# Tuning a nanobody against a bacterial DUF3630 family protein

Target sequence: MKPSNRLEIDTLDNEWRDKDSVMLHACFQILKDCVNKERLLDGYTDWESDEKHRNAKAEIEFLYHWWISYSKPAEADFDNYELENEMLVRLINVRWALWT

Starting nanobody: QVQLVESGGGLVQPGGSLRLSCVASGFTFSDNIATAMGWFRQAPGKEREGLSRIFTYGEPITSYSDSVKGRFTISRDNAKNTVYLQMNSLKPEDTAVYYCARLGTGVNSRDEDNYWGQGTQVTVSS

Predicted complex (target, then binder):
């Protein structure tokens, strides 16, 4: 178990990046770590306790899988800044559930 | 084993249309495994160019390169495990081999790289 709040962004290399990009990758790395390292979806939260929790679980699952697919390097620039902002807002709206 | 088989290519006159299909096997779009499917093309002596991408988990989020936006439409049919590329207003510069791809989903498997089909030739000429 790693009790540290150290964030390692595994979707960026060591090259310098503008901070809007770093912010995007950092925010979704936090989600990814919650799901993978802290077992958010298989932990203490009763995701079936009411509609709010069921909806939050579905949203977290969608955002996680979207990020896994979106963040993989591709041989083309399919980046979409407006979409990224939309997904960041959705992550913010579910932030209340990111605790274990 | 992941396999992608493209079809629907051929010879078409400028301004014409074609619809490409890509049938996938070895995985299912409707599974809970996050993935994206894409269309790419490569003309002789050119680097491979990404054209379009569609997210296969849940919401069918699509993206397009500037070179094809407005002319090409990506779609999918999860029941048939198939991705489509509708190509309208075709131009001679669209002449290329068109490839379907499953875009990588993880670092712990062969998914670190894209999986490619064999390609289908599209020729736009008078």
């Amino acid at each position: 178990m790693k009790p540290s709040n150290r964030l390692e962004i595994d979707t960026l290399d060591n090259e310098w990046r503008d901070k809007d990009s770093v912010m995007l990758h950092a925010c979704f790395q936090i989600l990814k770590d919650c799901v993978n390292k802290e077992r958010l979806l298989d932990g203490y939260t009763d995701w079936e306790s009411d509609e709010k929790h069921r909806n939050a679980k579905a949203e977290i699952e969608f955002l996680y899988h979207w990020w896994i697919s979106y963040s993989k390097p591709a041989e083309a620039d399919f980046d979409n800044y407006e979409l990224e902002n939309e997904m960041l807002v959705r992550l913010i709206n579910v932030r209340w559930a990111l605790w274990t | 084993q992941v396999q992608l088989v493209e079809s629907g290519g051929g010879l078409v006159q400028p301004g014409g249309s074609l619809r490409l299909s890509c049938v996938a096997s070895g995985f299912t779009f409707s599974d809970n495994i996050a993935t994206a499917m894409g269309w790419f093309r490569q003309a002789p002596g050119k680097e491979r160019e990404g054209l379009s991408r569609i997210f296969t988990y849940g919401e069918p989020i699509t993206s397009y390169s500037d070179s094809v936006k407005g002319r090409f439409t990506i779609s999918r049919d999860n029941a048939k495990n198939t991705v489509y590329l509708q190509m309208n207003s075709l131009k001679p510069e669209d002449t290329a081999v068109y490839y379907c791809a499953r875009l990588g989903t993880g670092v712990n498997s062969r998914d670190e790289d894209n999986y490619w089909g064999q390609g289908t030739q599209v020729t736009v000429s008078s």

The site is a helical surface, including target Phe62, His65, Trp66 and Arg90, plus a loop running from Lys72 to Phe78. The starting nanobody meets the helices mainly through CDR2 and the loop mainly through its framework. Numbering is sequential along each chain, not an antibody scheme.

All structures and binding outcomes here are computed, and none comes from an assay.

## Design 1

The binder changes are p.Gly58Arg/p.Ser109Tyr, in CDR2 and CDR3, where neither original residue holds a steady contact. With both engineered in, the target is predicted to find this binder a tighter partner, making it the current lead.

Arg58 rests against target Ala58 and hydrogen-bonds to its backbone, while Tyr109 covers target Thr11, Ser71, Lys72 and Pro73. CDR3 also gains backbone hydrogen bonds to target Lys32 and Lys72. Longer reach probably helps, though either change could be responsible.

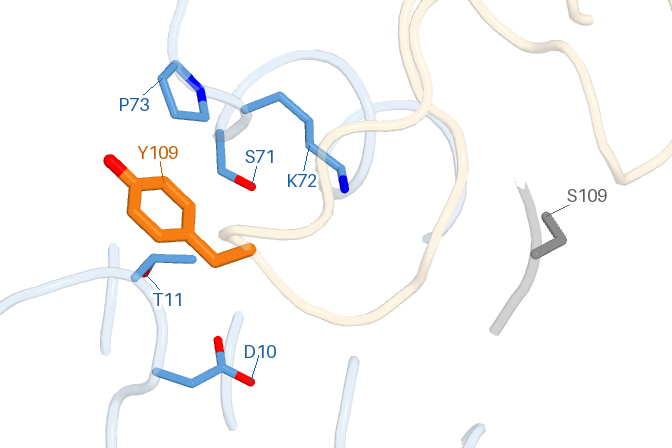
Binder p.Ser109Tyr near target Thr11 and Ser71 to Pro73, old binder overlaid on the new pose (old side chain gray, new orange, target blue). Only one of the repeated predictions is pictured each time, with dashes for its possible hydrogen bonds; a bond that most other predictions lack is treated as absent in the text.

## Design 2

The change p.Glu59Gln neutralizes a CDR2 residue that touches target Phe62, forms a salt bridge with Arg90 and lies near the target's own Glu59. The variant's predicted grip is far looser than before, so the current lead stays.

No reliable pose emerges. Glutamine keeps the size but loses the charge, suggesting that the salt bridge outweighs any repulsion between the glutamates.

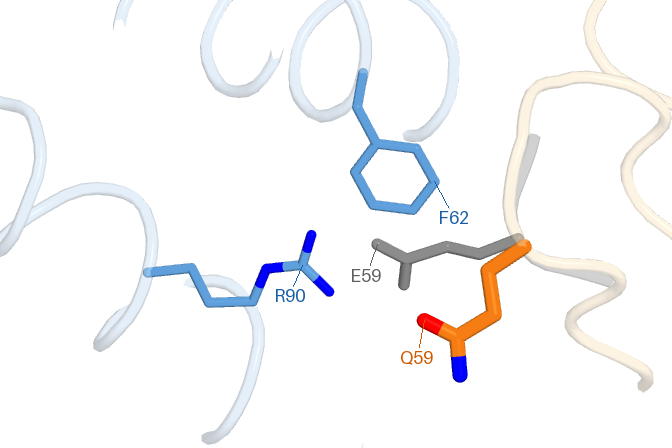
Binder p.Glu59Gln overlaid on the earlier pose, with target Phe62 and Arg90.

## Design 3

In p.Phe55Ser/p.Tyr109Asp, two binder rings are replaced: CDR2's Phe55, nestled among target Phe62, His65, Trp66 and Ser69, and Tyr109, on the patch around target Pro73. Binding-wise, the variant is predicted to be severely impaired, and it is dropped.

It cannot be placed with confidence. Lost aromatic packing is a plausible cause, but the two effects are not separable.

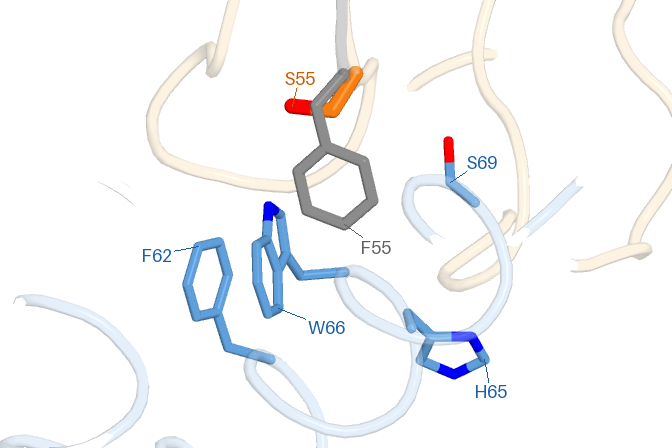
Binder p.Phe55Ser overlaid on the earlier pose, with target Phe62, His65, Trp66 and Ser69.

## Design 4

Next, p.Ile61Val/p.Tyr109Ser trims CDR2's Ile61, which touches target Phe62, Trp66, Leu83 and Met87, and removes the ring beside target Pro73. The target is expected to find this an essentially unchanged partner, and the current lead stands.

Val61 loses only target Phe62. Ser109 makes no lasting contact and two CDR3 backbone hydrogen bonds go, while binder Ser63 gains one to the backbone of target Phe78. Tyr109 looks dispensable, unless the valine compensates.

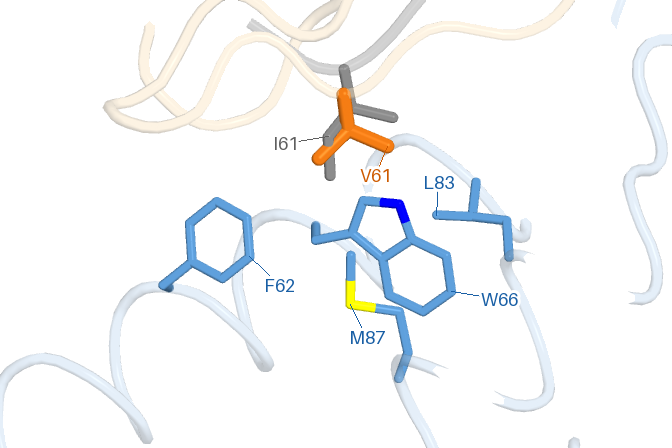
Binder p.Ile61Val with target Phe62, Trp66, Leu83 and Met87.

## Design 5

The set p.Ala36Asn/p.Tyr57Phe/p.Gly106Thr spans all three CDRs. Ala36 grazes target Ser69, Tyr57 lies against target Glu61, Phe62 and His65, and Gly106's backbone hydrogen-bonds to target Lys72. The modelled grip is tighter than before, and all three carry forward.

Asn36 sits more fully against target Ser69, Phe57 keeps the ring contacts, and Thr106 bonds backbone to backbone with target Ile68, which binder Thr105 now touches. Other CDR3 contacts come and go. A closer fit may explain the gain, with no single change isolated.

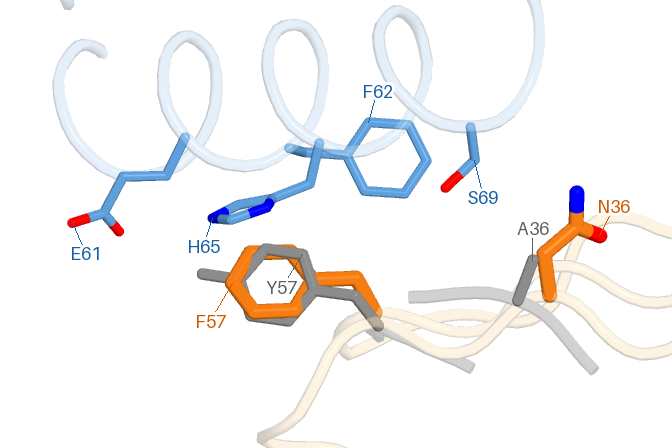
Binder p.Ala36Asn/p.Tyr57Phe with target Glu61, Phe62, His65 and Ser69.

## Design 6

With p.Leu103His, a CDR3 leucine lacking steady target contact becomes polar. Binding-wise, the prediction is an impaired variant, so leucine stays.

His103 reaches target Glu75, but binder Thr105 and Thr106 let go of target Ile68, and binder Glu112 loses its bond to target Lys72. The leucine may support the loop's shape.

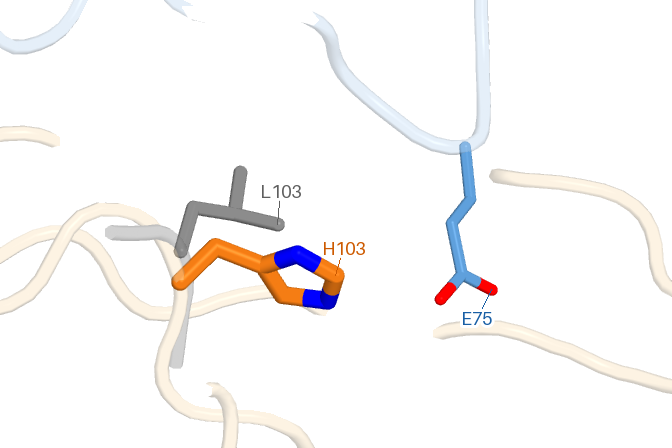
Binder p.Leu103His with target Glu75.

## Design 7

The change p.Phe55His swaps the ring that meets target Phe62, His65, Trp66 and Ser69. If it is built in, the target is predicted to find the binder a far looser partner. Phe55 is kept.

There is no trustworthy pose to inspect. Histidine is aromatic but smaller and more polar, so, as the serine variant also hints, this spot probably needs hydrophobic bulk.

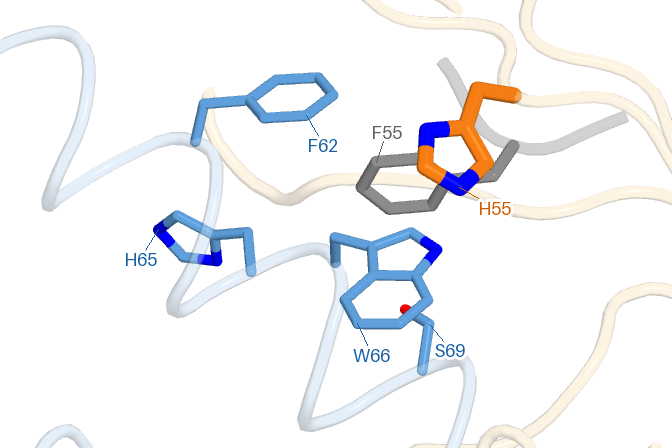
Binder p.Phe55His overlaid on the earlier pose, with target Phe62, His65, Trp66 and Ser69.

## Design 8

In CDR3, p.Gly104Ser adds a side chain where glycine only brushes target Ser69 and Lys72. The computed grip is tighter than before, and this becomes the current lead.

Ser104 hydrogen-bonds to target Lys72. Binder Thr106 switches from target Ile68 to that lysine as binder Glu112 releases it, and Val107's backbone bonds to target Lys32. A small hydroxyl plausibly helps organize CDR3 around the lysine's amino group.

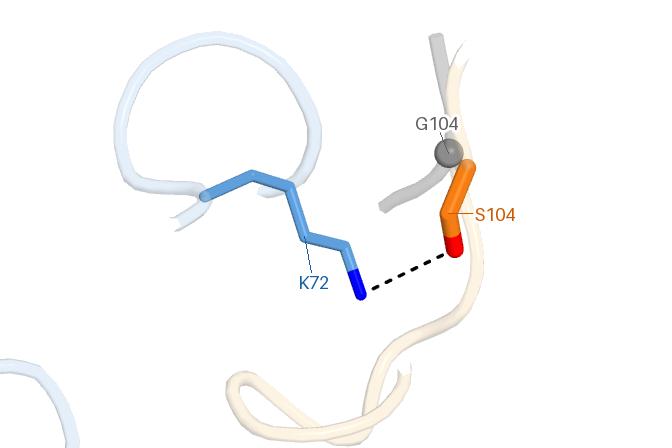
Binder p.Gly104Ser with target Lys72.

## Design 9

The pair p.Ala34Pro/p.Pro60Thr alters CDR1's Ala34, which touches target His65, and CDR2's Pro60, which has no stable contact. Binding-wise, the variant is predicted to be improved, and both changes are kept.

Pro34 still meets target His65 and Thr60 finds no partner, although framework Gly50 gains a backbone hydrogen bond with target Glu75. Contacts at the changed positions do not explain the gain; altered loop flexibility might.

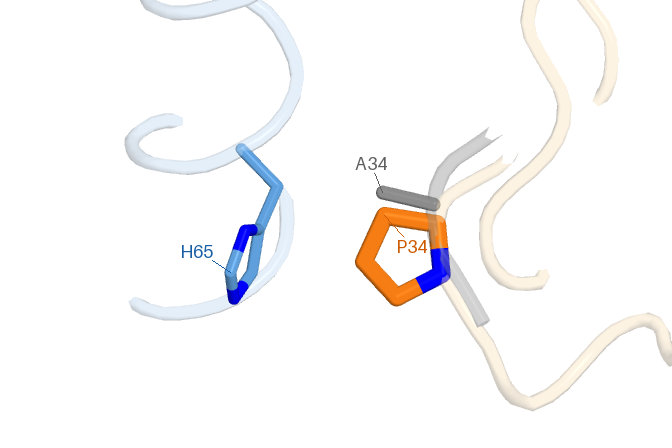
Binder p.Ala34Pro with target His65.

## Design 10

Two starting residues return in p.Pro34Ala/p.Arg58Gly. In the current lead, Pro34 touches target His65 and Arg58 now forms a salt bridge with target Glu61. The predicted grip is much looser than before, and neither change is adopted.

Ala34 keeps its contact, whereas Gly58 has none. The missing salt bridge is the likelier cause, though both changes could also loosen the loops.

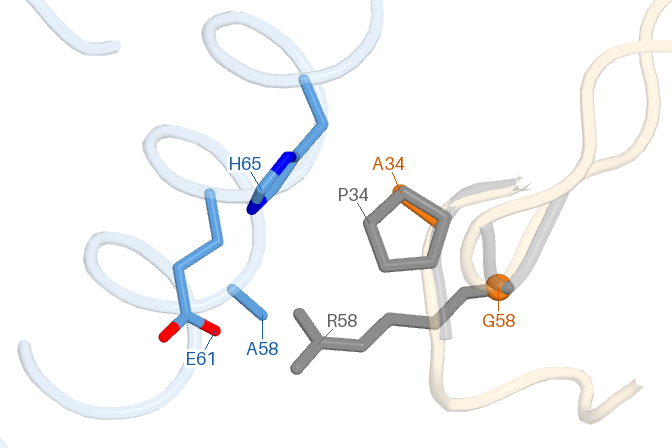
Binder p.Pro34Ala/p.Arg58Gly with target Ala58, Glu61 and His65.

## Design 11

Here p.Pro34Thr/p.Phe57Tyr/p.Glu59Gln replaces the proline on target His65, the ring on target Glu61, Phe62 and His65, and the acid paired with target Arg90. The target is expected to find this a far looser partner, so the current lead remains.

Thr34 only skims the surface, Tyr57 keeps the same neighbours, and Gln59 hydrogen-bonds to target Arg90. Given design 2, a neutral bond is probably a poor substitute for the salt bridge.

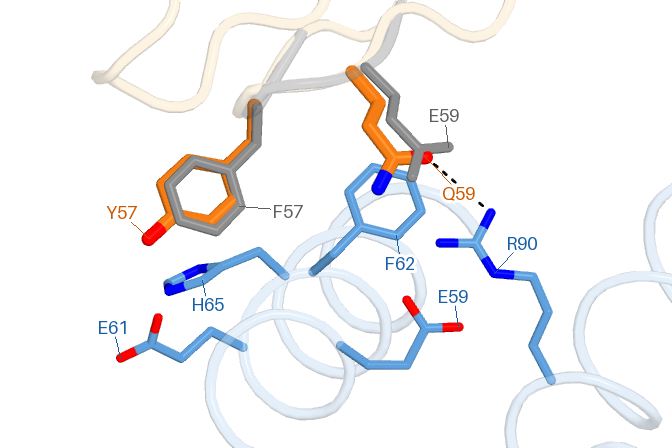
Binder p.Phe57Tyr/p.Glu59Gln with target Glu59, Glu61, Phe62, His65 and Arg90.

## Design 12

The changes p.Thr106Tyr/p.Val107Met enlarge two CDR3 residues. Thr106 bonds to target Lys72 through side chain and backbone, while Val107 touches target Ile68 and bonds to Lys32. Binding-wise, the variant is computed to be impaired, and it is set aside.

Tyr106 spreads over target Thr11 and Ser71 to Pro73, its backbone bonding to Ile68 instead of Lys72. Met107 keeps only target Ile68. Extra packing apparently does not repay the lost lysine bonds.

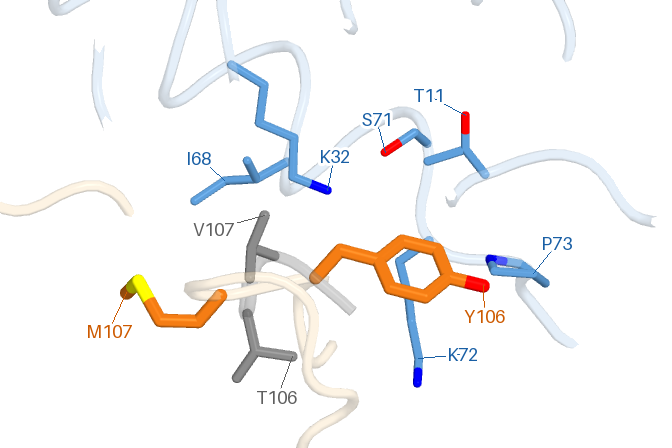
Binder p.Thr106Tyr/p.Val107Met near target Lys32, Ile68 and Lys72, old binder overlaid on the new pose.

## Design 13

With p.Arg58Asn/p.Glu59Thr, neutral residues replace the CDR2 partners of target Glu61 and Arg90. The modelled grip is far looser than before, so the charged pair stays.

Asn58 has no steady partner and Thr59 merely grazes target Phe62. Losing both salt bridges is the likely reason.

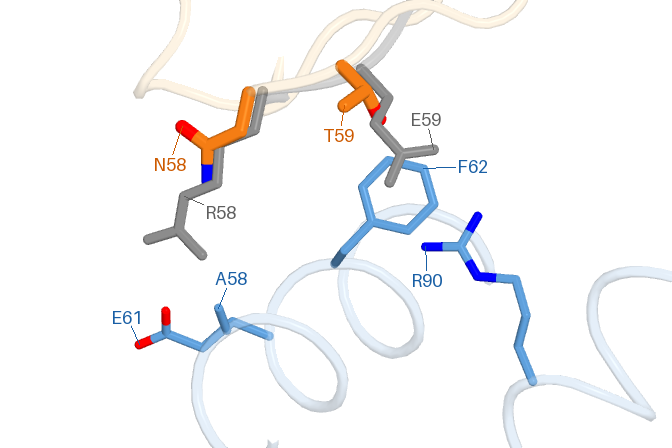
Binder p.Arg58Asn/p.Glu59Thr with target Ala58, Glu61, Phe62 and Arg90.

## Design 14

In p.Glu59Tyr/p.Thr106Glu, the outgoing residues are the acid beside target Phe62 and Arg90 and the threonine bonded to target Lys72. The target is predicted to find this binder a much looser partner, and it goes no further.

Tyr59 touches target Phe62 but offers no salt bridge, and Glu106 keeps only the backbone bond to target Lys72. The lost charge at binder position 59 is again the main suspect.

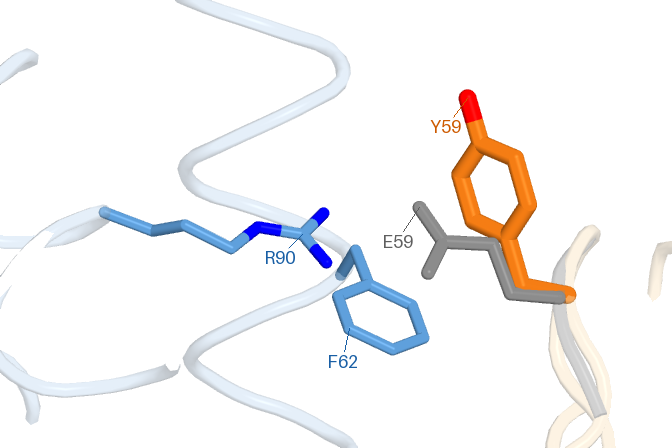
Binder p.Glu59Tyr with target Phe62 and Arg90.

## Design 15

The pair p.Ser104Asp/p.Tyr109Ser replaces a hydroxyl bonded to target Lys72 and the ring covering target Thr11 and Ser71 to Pro73. Binding-wise, the variant is predicted to be roughly unchanged, and the current lead holds.

Asp104 forms a salt bridge with target Lys72, which Ser109 scarcely reaches. The bridge may offset lost packing, or both changes may matter little.

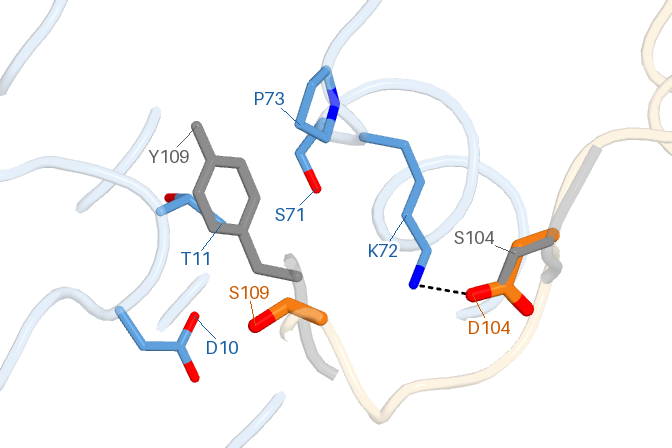
Binder p.Ser104Asp/p.Tyr109Ser with target Thr11, Ser71, Lys72 and Pro73.

## Design 16

The change p.Asp111Leu replaces a CDR3 aspartate whose backbone hydrogen-bonds to target Lys72. The expected grip is looser than before, so aspartate stays.

Leu111 makes no consistent contact. The aspartate may hold the backbone in position, or its charge may suit the nearby lysine.

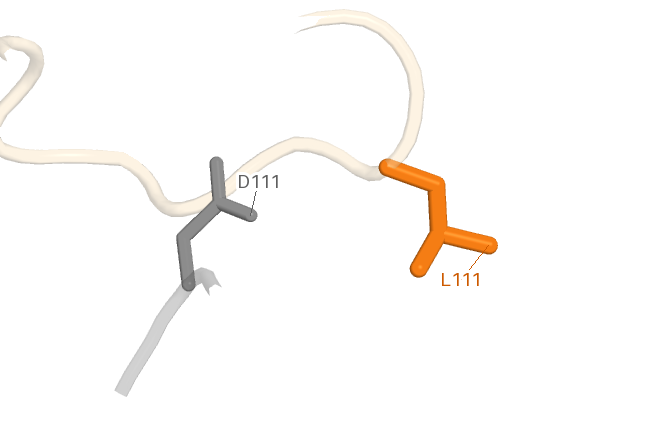
Binder p.Asp111Leu, old binder overlaid on the new pose, with no target residue near enough to draw.

## What this target wants from a binder

The best overall is design 9: QVQLVESGGGLVQPGGSLRLSCVASGFTFSDNIPTNMGWFRQAPGKEREGLSRIFTFRETITSYSDSVKGRFTISRDNAKNTVYLQMNSLKPEDTAVYYCARLSTTVNYRDEDNYWGQGTQVTVSS

It carries p.Ala34Pro/p.Ala36Asn/p.Tyr57Phe/p.Gly58Arg/p.Pro60Thr/p.Gly104Ser/p.Gly106Thr/p.Ser109Tyr. It is predicted to bind far better than the start, with a confidently modelled interface.

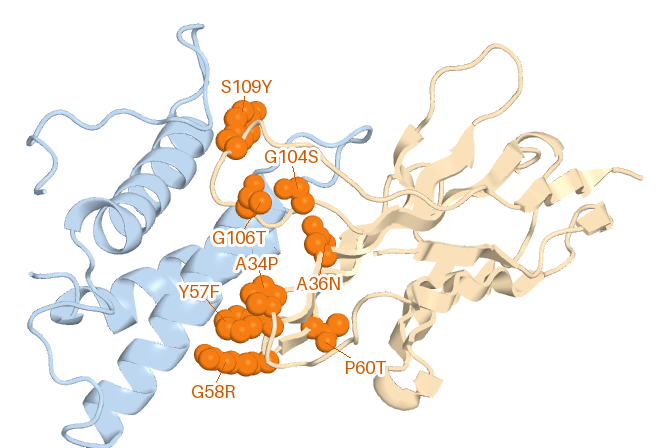
The final complex, target pale blue and binder pale orange, with side chains that differ from the start as orange spheres.

In CDR2, the predictions favor a hydrophobic centre edged by complementary charges. Binder Phe55 and Phe57 lie around target His65, and an aliphatic residue at 61 covers target Leu83 and Met87. Binder Glu59 pairs with target Arg90, and binder Arg58 with target Glu61, although Arg58 is never tested alone. The framework holds target Glu75 and Phe78.

In CDR3, they favor compact polar residues around target Lys72, namely Ser104, Thr106 and Asp111. Binder Tyr109 seems replaceable despite its broad contact.

They weigh most heavily against removing the binder's charge at 59 or making 55 polar. Enlarging 106 and 107 together, or placing histidine at 103 or leucine at 111, also lowers predicted binding, even when new contacts appear.